Scientist: The target is thioredoxin from a Euryarchaeota archaeon: MKVEIYHSPRCPDCIRAKPILERVLAQYNLEFEYVNVIENRDRAKEAGILRVPTVVIDGKIALVEHFSETELRKEIESRGAKFIS

The starting minibinder is: SQQRKELLEALEELEQELYWASLGYYANAVEEAKEAYKSGDEDVEAVLAFFEKTFGSAEEFLEEVEEDYKEHPEEYSPEFEEVLKKVRELLKQ

Computed backbone of the complex, before any changes:
């Protein structure tokens, strides 16, 4: 499972989402990459990113901008990831 | 027409750049201008009227965005200045 998080430096929603993303992904032992859309414009355009933050899992957009911890867990678990206590 | 297609594409690019730069208020304004354009039979005057109502003029809108760019250029993609210029040109008629 390849997780990418598209974001921008001063994005308030991105800043708010980071601790949630980092905590939840660690609970599922999932590695991820932050992709700064300002520094990776062509990559972000090819991925279809309009709004940030956007979570891409295995090359497909899974979550956009305003998502809950519950929605994040659902997307991760639906792809076979296991919670680690 | 080609001109209608160019303006819509330039506005779509500007909207994306503004969302990425965290100027959500201005990005939403571009989205509304795009909707006015489509609803007004793809007439540039519909875009200009929208910006006049909301910002006083299209040039005032563009100047506000350009001011943030000048103060925080690191928050924008390298292509932003070219995108802004293209929109400005297409709105001059």
């Amino acid at each position: 499972m390849k997780v990418e998080i598209y974001h921008s430096p001063r994005c308030p929603d991105c800043i708010r989402a980071k601790p949630i993303l980092e905590r939840v992904l660690a609970q599922y032992n999932l590695e991820f990459e932050y992709v700064n859309v300002i520094e990776n414009r062509d990559r972000a355009k090819e991925a279809g990113i309009l709004r940030v933050p956007t979570v891409v899992i295995d090359g497909k957009i899974a979550l956009v901008e305003h998502f809950s911890e519950t929605e994040l867990r659902k997307e991760i678990e639906s792809r076979g990831a296991k919670f680690i206590s | 027409s080609q001109q209608r297609k160019e303006l819509l594409e330039a506005l779509e690019e500007l909207e994306q750049e503004l969302y990425w730069a965290s100027l959500g208020y201005y990005a939403n304004a571009v989205e509304e201008a795009k909707e006015a354009y489509k609803s007004g039979d793809e007439d540039v005057e519909a875009v200009l009227a929208f910006f006049e109502k909301t910002f006083g003029s299209a040039e005032e809108f563009l100047e506000e965005v350009e001011e943030d760019y000048k103060e925080h250029p690191e928050e924008y993609s390298p292509e932003f200045e070219e995108v802004l210029k293209k929109v400005r040109e297409l709105l001059k008629q």

Where do they meet?

Colleague: Mainly the binder's first helix meets the target's Ser8 to Pro12 stretch, a hydrophobic patch of Val37, Ala44, Ile49, Leu50 and Val52, and the positively charged Arg10, Arg41, Lys45 and Arg51. These structures and outcomes are all model predictions, so experiments might show something different.

Scientist: What does the first step, Y19S+E31S, do to the binder?

Colleague: In the first helix, Tyr19 lies against the target's Leu50 and Arg51, hydrogen bonding to the latter. Glu31, in the second helix, forms a salt bridge with Arg51. The pair is predicted to stabilize the complex greatly and gives us the parent sequence, the best so far, on which further steps build. Ser19 still touches Arg51 and hydrogen bonds to the target's Val52 backbone, while Ser31 only grazes Arg51. The binder's Glu15 now reaches Leu50 and Arg51. Removing the ring may allow a closer fit, though neither mutation is tested alone.

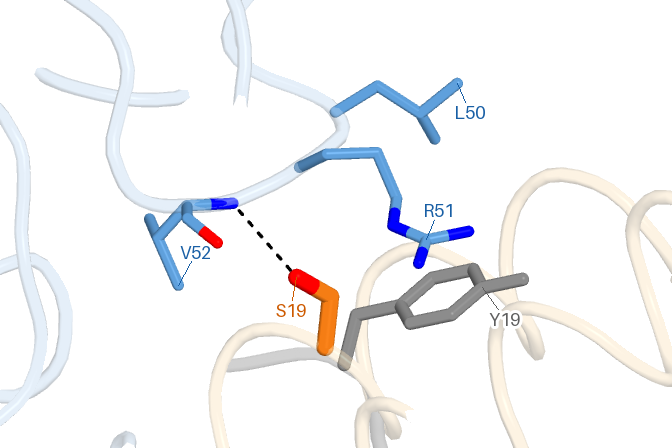
Y19S beside the target's Leu50, Arg51 and Val52, with the old side chain gray, the new one orange and target residues blue. Dashes in these pictures mark polar contacts in a single prediction; only those that persist from model to model count as bonds in the text.

Scientist: What about E13D, in the first helix?

Colleague: Glu13 forms a salt bridge with the target's Lys45. The mutant ranks about level, so the parent stays. The shorter Asp13 loses the bridge, which apparently contributes little.

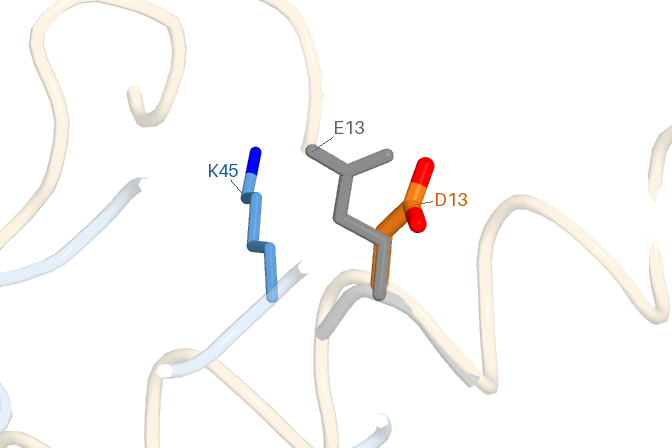
E13D with the target's Lys45.

Scientist: And E15V, two residues along?

Colleague: Glu15 rests against the target's Leu50 and Arg51 and pairs with the arginine's charge. The modelled interaction gets much weaker. Val15 retains only a contact with Arg51, and a new hydrogen bond from the binder's Ser31 to that arginine does not compensate. Glutamate's reach and negative charge probably both matter.

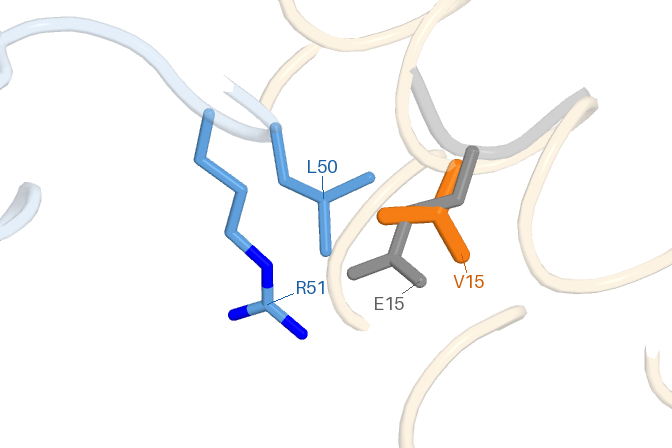
E15V with the target's Leu50 and Arg51.

Scientist: How does W20A+D41G fare?

Colleague: Trp20, in the first helix, contacts the target's Val37, Arg41, Ala44, Ile49 and Val52, and its backbone hydrogen bonds to Ser8. The binder's Asp41 sits in a loop without a lasting partner. This design ranks far lower. No reliable bound arrangement emerges, so new contacts cannot be read. Losing the ring is the likelier cause, but this step cannot separate the mutations.

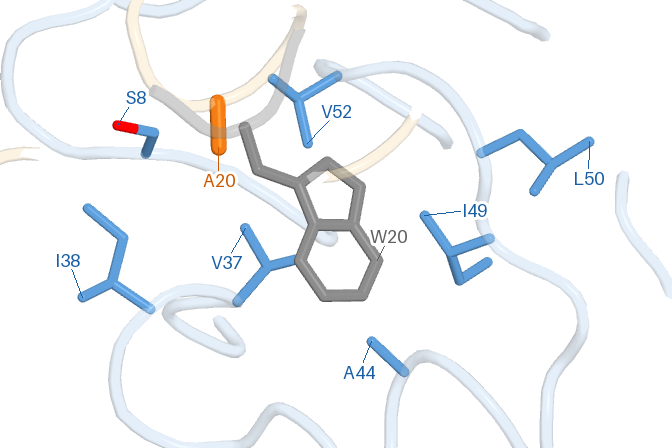
W20A with target residues including Val37, Ala44, Ile49 and Val52.

Scientist: What happens with S31Y+E75W?

Colleague: Ser31 skims the target's Arg51. Glu75, in a loop, forms a salt bridge with the target's Arg10 and a backbone hydrogen bond with Arg41. The result is far inferior by the score. Tyr31 adds no real contact, and Trp75 leans on Arg10 but loses both polar links. The binder's Asn28 also loses its bond to Arg51, and Trp20 its contact with Val52. Either bulky ring could be disturbing the fit.

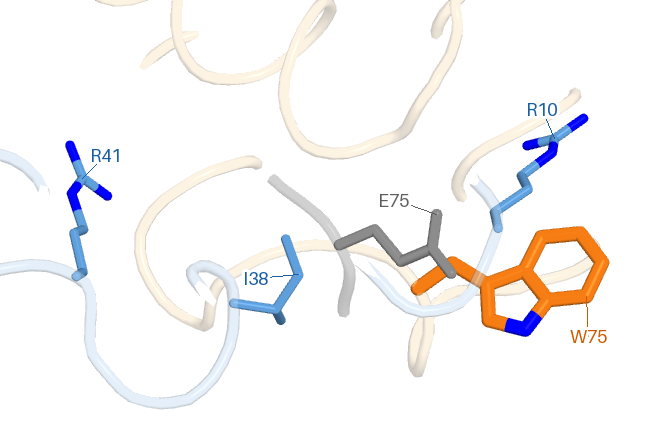
E75W with the target's Arg10, Ile38 and Arg41.

Scientist: And S22G, in the loop after the first helix?

Colleague: Ser22 touches the target's Arg10 and Cys11 and hydrogen bonds to the Cys11 backbone. The mutant ranks higher and becomes the parent sequence. Gly22 only brushes the target's Ser8 and Arg10 to Pro12. The binder's His72 gains a hydrogen bond to Arg10, while Glu75 loses its salt bridge there. Those contacts do not clearly explain the gain, but glycine's small size and backbone freedom may ease the fit.

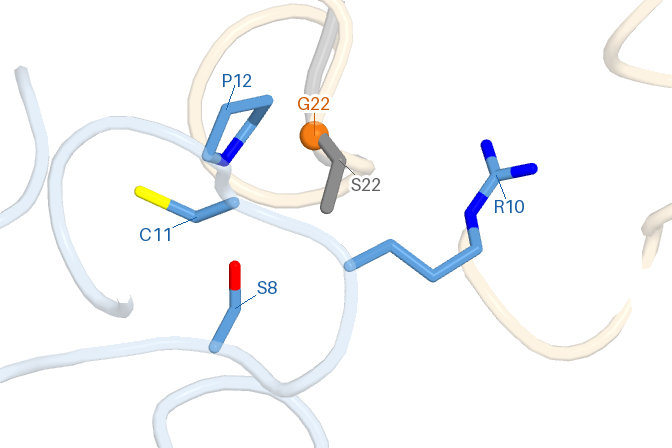
S22G with the target's Ser8, Arg10, Cys11 and Pro12.

Scientist: What does E13D do in this new parent?

Colleague: Glu13 now has no persistent partner on the target. The modelled interaction is essentially unchanged, and the parent stays. Asp13 has no partner either and preserves the charge.

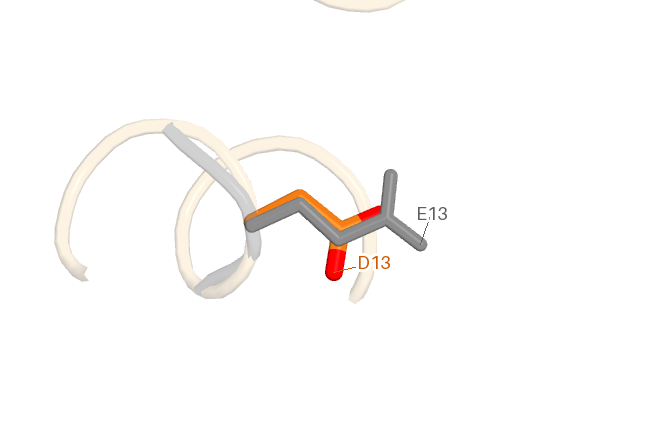
E13D, with no target residue near enough to draw.

Scientist: What about W20A alone?

Colleague: Trp20 spans the target's Val37, Arg41, Ala44, Lys45, Ile49 and Val52. The mutation is predicted to destabilize the complex severely. Ala20 keeps only the backbone bond to Ser8. New salt bridges, from the binder's Glu13 to Lys45 and Glu74 to Arg10, do not make up for it, and several other links to Arg10 vanish. The ring appears to anchor the interface by covering nonpolar surface that a methyl group cannot reach.

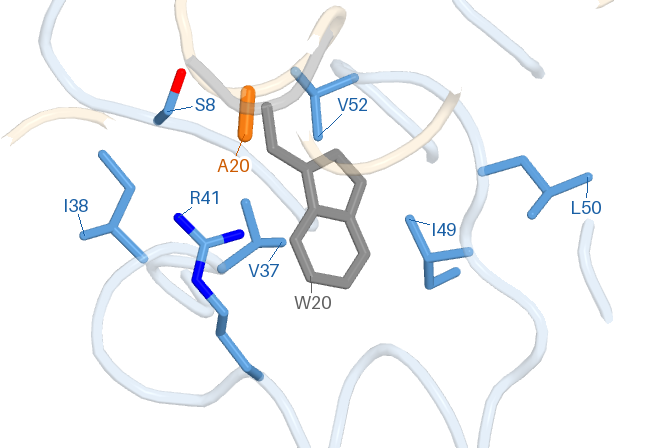
W20A with target residues including Val37, Arg41, Ile49 and Val52.

Scientist: How about Q16L+Y76H?

Colleague: Gln16, in the first helix, lies against the target's Leu50, and Tyr76, in a loop, lightly touches its Arg10 and Arg41. The pair ranks lower. Leu16 still meets Leu50, while His76 falls out of contact. The binder's Trp20 loses Val52, and Glu75 its backbone bond to Arg41. That shift may be the cost, and either mutation could cause it.

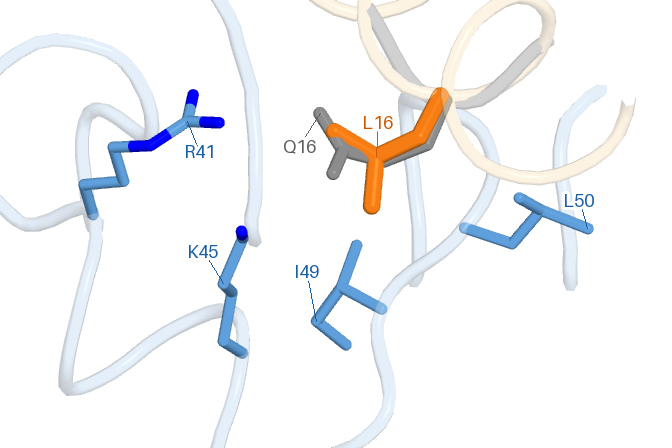
Q16L with the target's Arg41, Lys45, Ile49 and Leu50.

Scientist: And E13D+E45D?

Colleague: Neither Glu13 nor Glu45, in the binder's third helix, engages the target. The design ties with the parent by the score, and the parent stays. Both aspartates also remain clear of the interface.

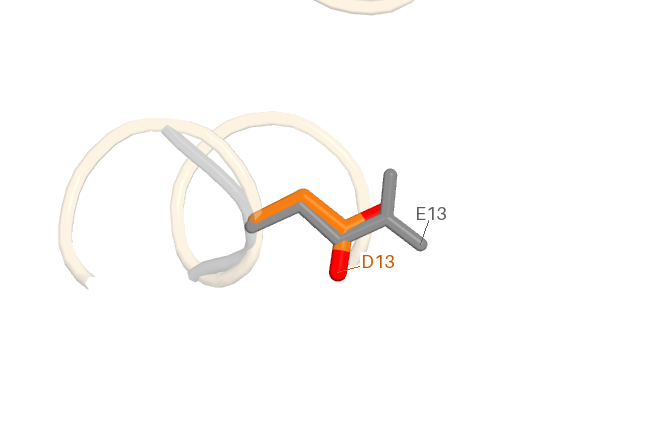
E13D from E13D+E45D, with no target residue in drawing range.

Scientist: What does E13D+E35H give?

Colleague: Glu35, in the second helix, lacks a target partner, like Glu13. The rank hardly moves, so neither mutation is kept. Asp13 and His35 make no lasting contacts, which probably explains why losing a charge goes unnoticed.

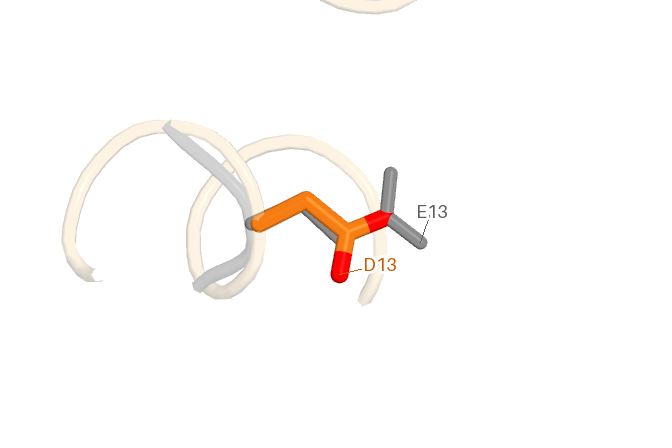
E13D from E13D+E35H, with no target residue close enough to show.

Scientist: What about W20A+N28R?

Colleague: Trp20 covers the hydrophobic patch, and Asn28, in the second helix, hydrogen bonds to the target's Arg51. The modelled interaction becomes far weaker. Ala20 again holds only Ser8. Arg28 forms a salt bridge with the target's Glu65, but the binder's Ala27 loses its backbone bond to Arg51. The new charge pair evidently cannot replace the ring.

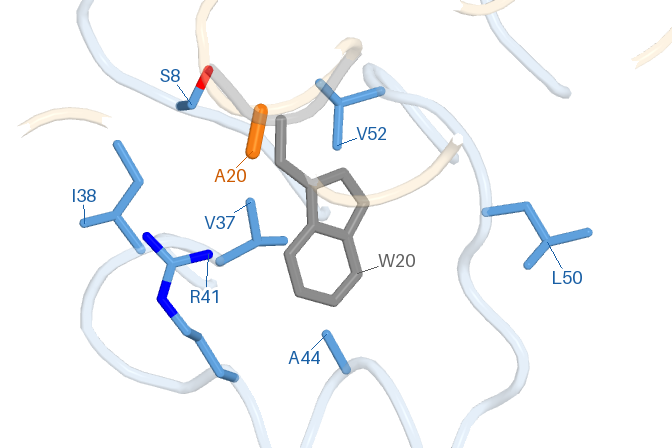
W20A from W20A+N28R, with target residues including Val37, Arg41, Ala44 and Val52.

Scientist: And E13D+S39A?

Colleague: Glu13 and Ser39, in the second helix, are both out of contact. The predicted stability is about the same, so the parent stands. Neither replacement reaches the target. The binder's Glu17 loses its salt bridge to the target's Arg41, suggesting that this link is dispensable.

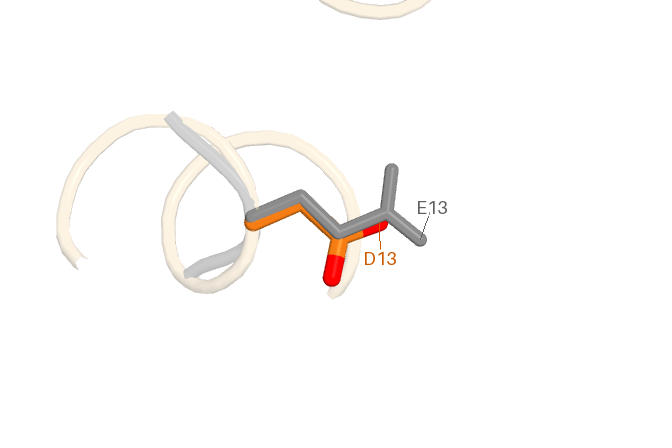
E13D from E13D+S39A, with no target residue near enough to appear.

Scientist: How does E12M+W20A compare?

Colleague: Glu12, in the first helix, grazes the target's Leu50, while Trp20 fills the neighbouring patch. By the score, this pair is greatly inferior. Met12 settles against Leu50, but the binder's Glu15 loses that contact and Ala20 keeps only its bond to Ser8. Extra nonpolar contact at the edge seems a poor substitute for the central ring.

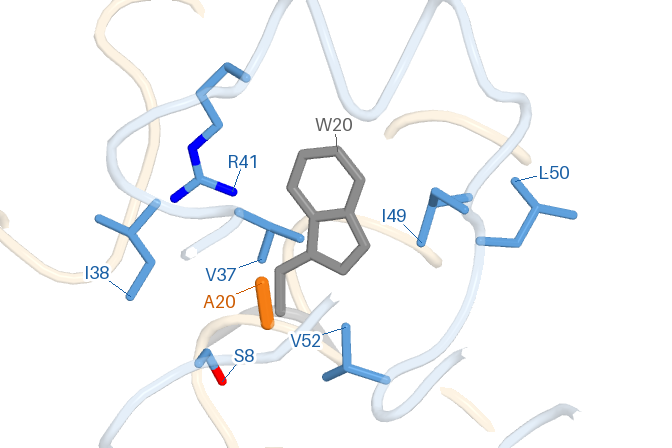
W20A from E12M+W20A, with target residues including Val37, Ile49, Leu50 and Val52.

Scientist: What about W20Y?

Colleague: Trp20 touches the hydrophobic patch along with the target's Arg41 and Lys45. The mutant ranks about equally, and the parent keeps tryptophan. Tyr20 gives up those two charged neighbours but retains Val37, Ala44, Ile49, Val52 and the Ser8 bond. It also hydrogen bonds to the Ile49 backbone, as the binder's Gln16 now does. Covering the patch with a ring seems to be what counts.

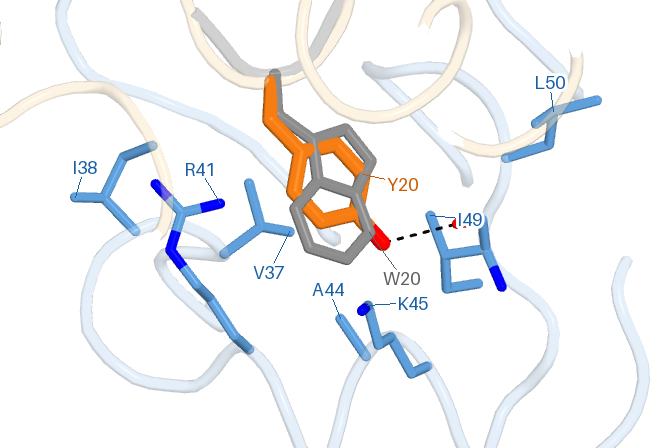
W20Y with target residues including Val37, Ala44, Ile49 and Leu50.

Scientist: And N28R by itself?

Colleague: Asn28 hydrogen bonds to the target's Arg51. The modelled interaction is neither clearly stronger nor weaker, so the parent stays. Arg28 bonds to the target's His66 but brings its positive charge near Arg51, and the binder's Ala27 loses its bond there. Gains and losses may cancel. This also points to W20A as the main cost in their combination.

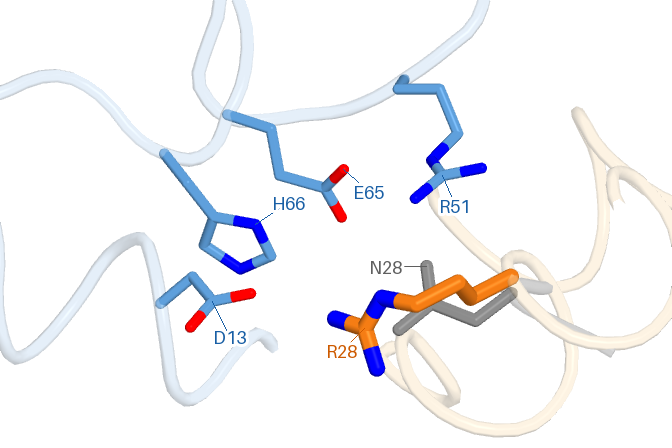
N28R with the target's Asp13, Arg51, Glu65 and His66.

Scientist: What does E9Q do?

Colleague: Glu9, early in the first helix, has no regular contact with the target. The mutant is comparable by the score and is not kept. Gln9 makes no contact either. The binder's Ala21 and His72 lose hydrogen bonds to the target's Arg10, apparently at little cost.

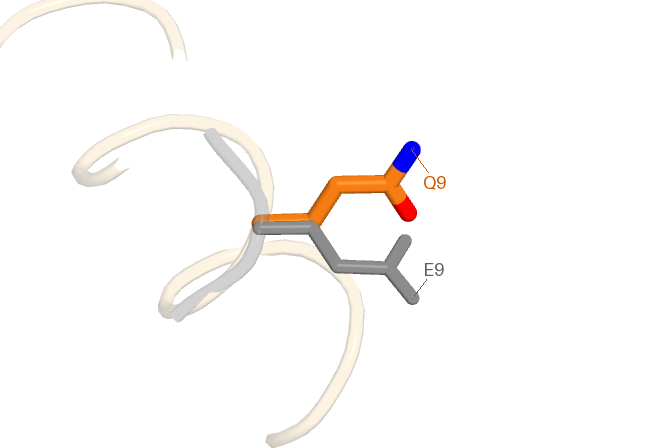
E9Q, with no target residue within drawing distance.

Scientist: How about Q16I+F61M?

Colleague: Gln16 touches the target's Leu50, while Phe61, in the fourth helix, stays away from the target. The pair is predicted to destabilize the complex. Ile16 keeps the Leu50 contact, Met61 makes none, and the binder's Trp20 gains a bond to the Leu50 backbone. These contacts do not explain the drop. Position 16 may prefer a polar side chain, or Met61 may disturb the binder's own packing.

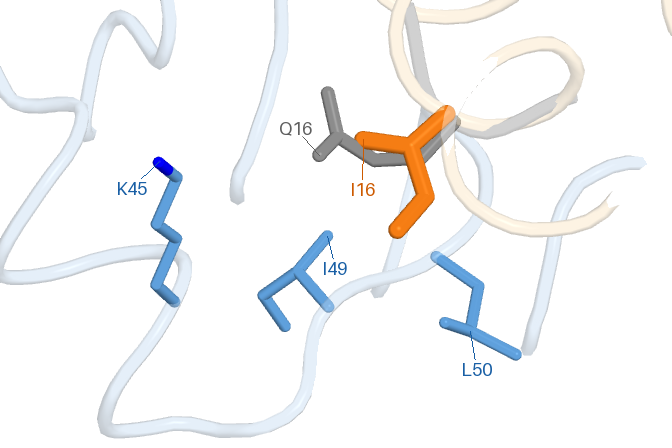
Q16I with the target's Lys45, Ile49 and Leu50.

Scientist: And D68N, in the fourth helix?

Colleague: Asp68 forms a salt bridge with the target's Arg10. The rank is practically unchanged, and the parent stays. Neutral Asn68 loses the bridge, and the binder's Ala21 loses its backbone bond to Arg10. That arginine has other binder neighbours, which may soften the loss.

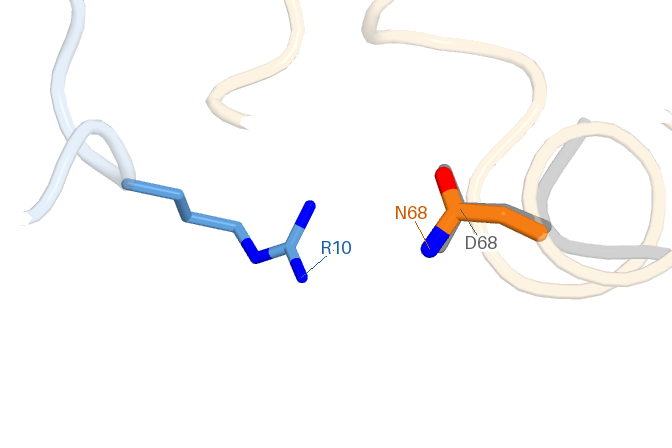
D68N with the target's Arg10.

Scientist: Which design comes out best overall?

Colleague: The one carrying Y19S+S22G+E31S ranks far higher than the start, and its interface is predicted with confidence. Its sequence is: SQQRKELLEALEELEQELSWAGLGYYANAVSEAKEAYKSGDEDVEAVLAFFEKTFGSAEEFLEEVEEDYKEHPEEYSPEFEEVLKKVRELLKQ

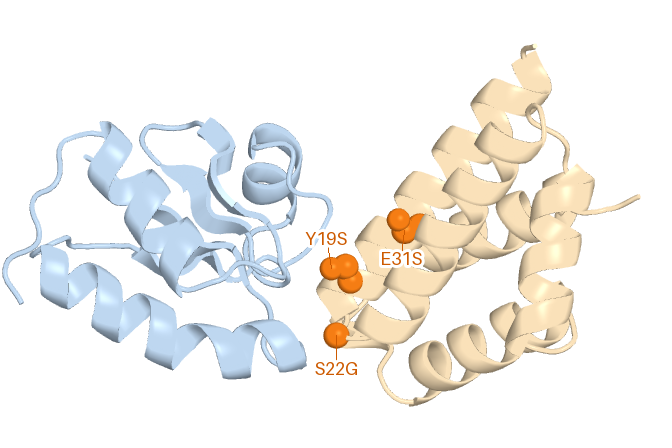
The final complex, with the target pale blue, the binder pale orange and the side chains that differ from the start as orange spheres.

Scientist: So what does this target want from a binder?

Colleague: The predictions favor an aromatic ring at binder position 20, tryptophan or tyrosine, over the target's Val37, Ala44, Ile49 and Val52. They favor glutamate at 15, reaching the target's Leu50 and Arg51, glycine at 22 beside its Arg10 to Pro12, and serines at 19 and 31, judged as a pair. The binder's salt bridges from positions 13, 17 and 68 look individually expendable, and the mutations tried at 9, 35, 39 and 45 change little.

The predictions argue most strongly against alanine at 20 and valine at 15. Bulky rings at 31 and 75 together, and leucine or isoleucine at 16, also look unfavorable, though those mutations appear only in pairs.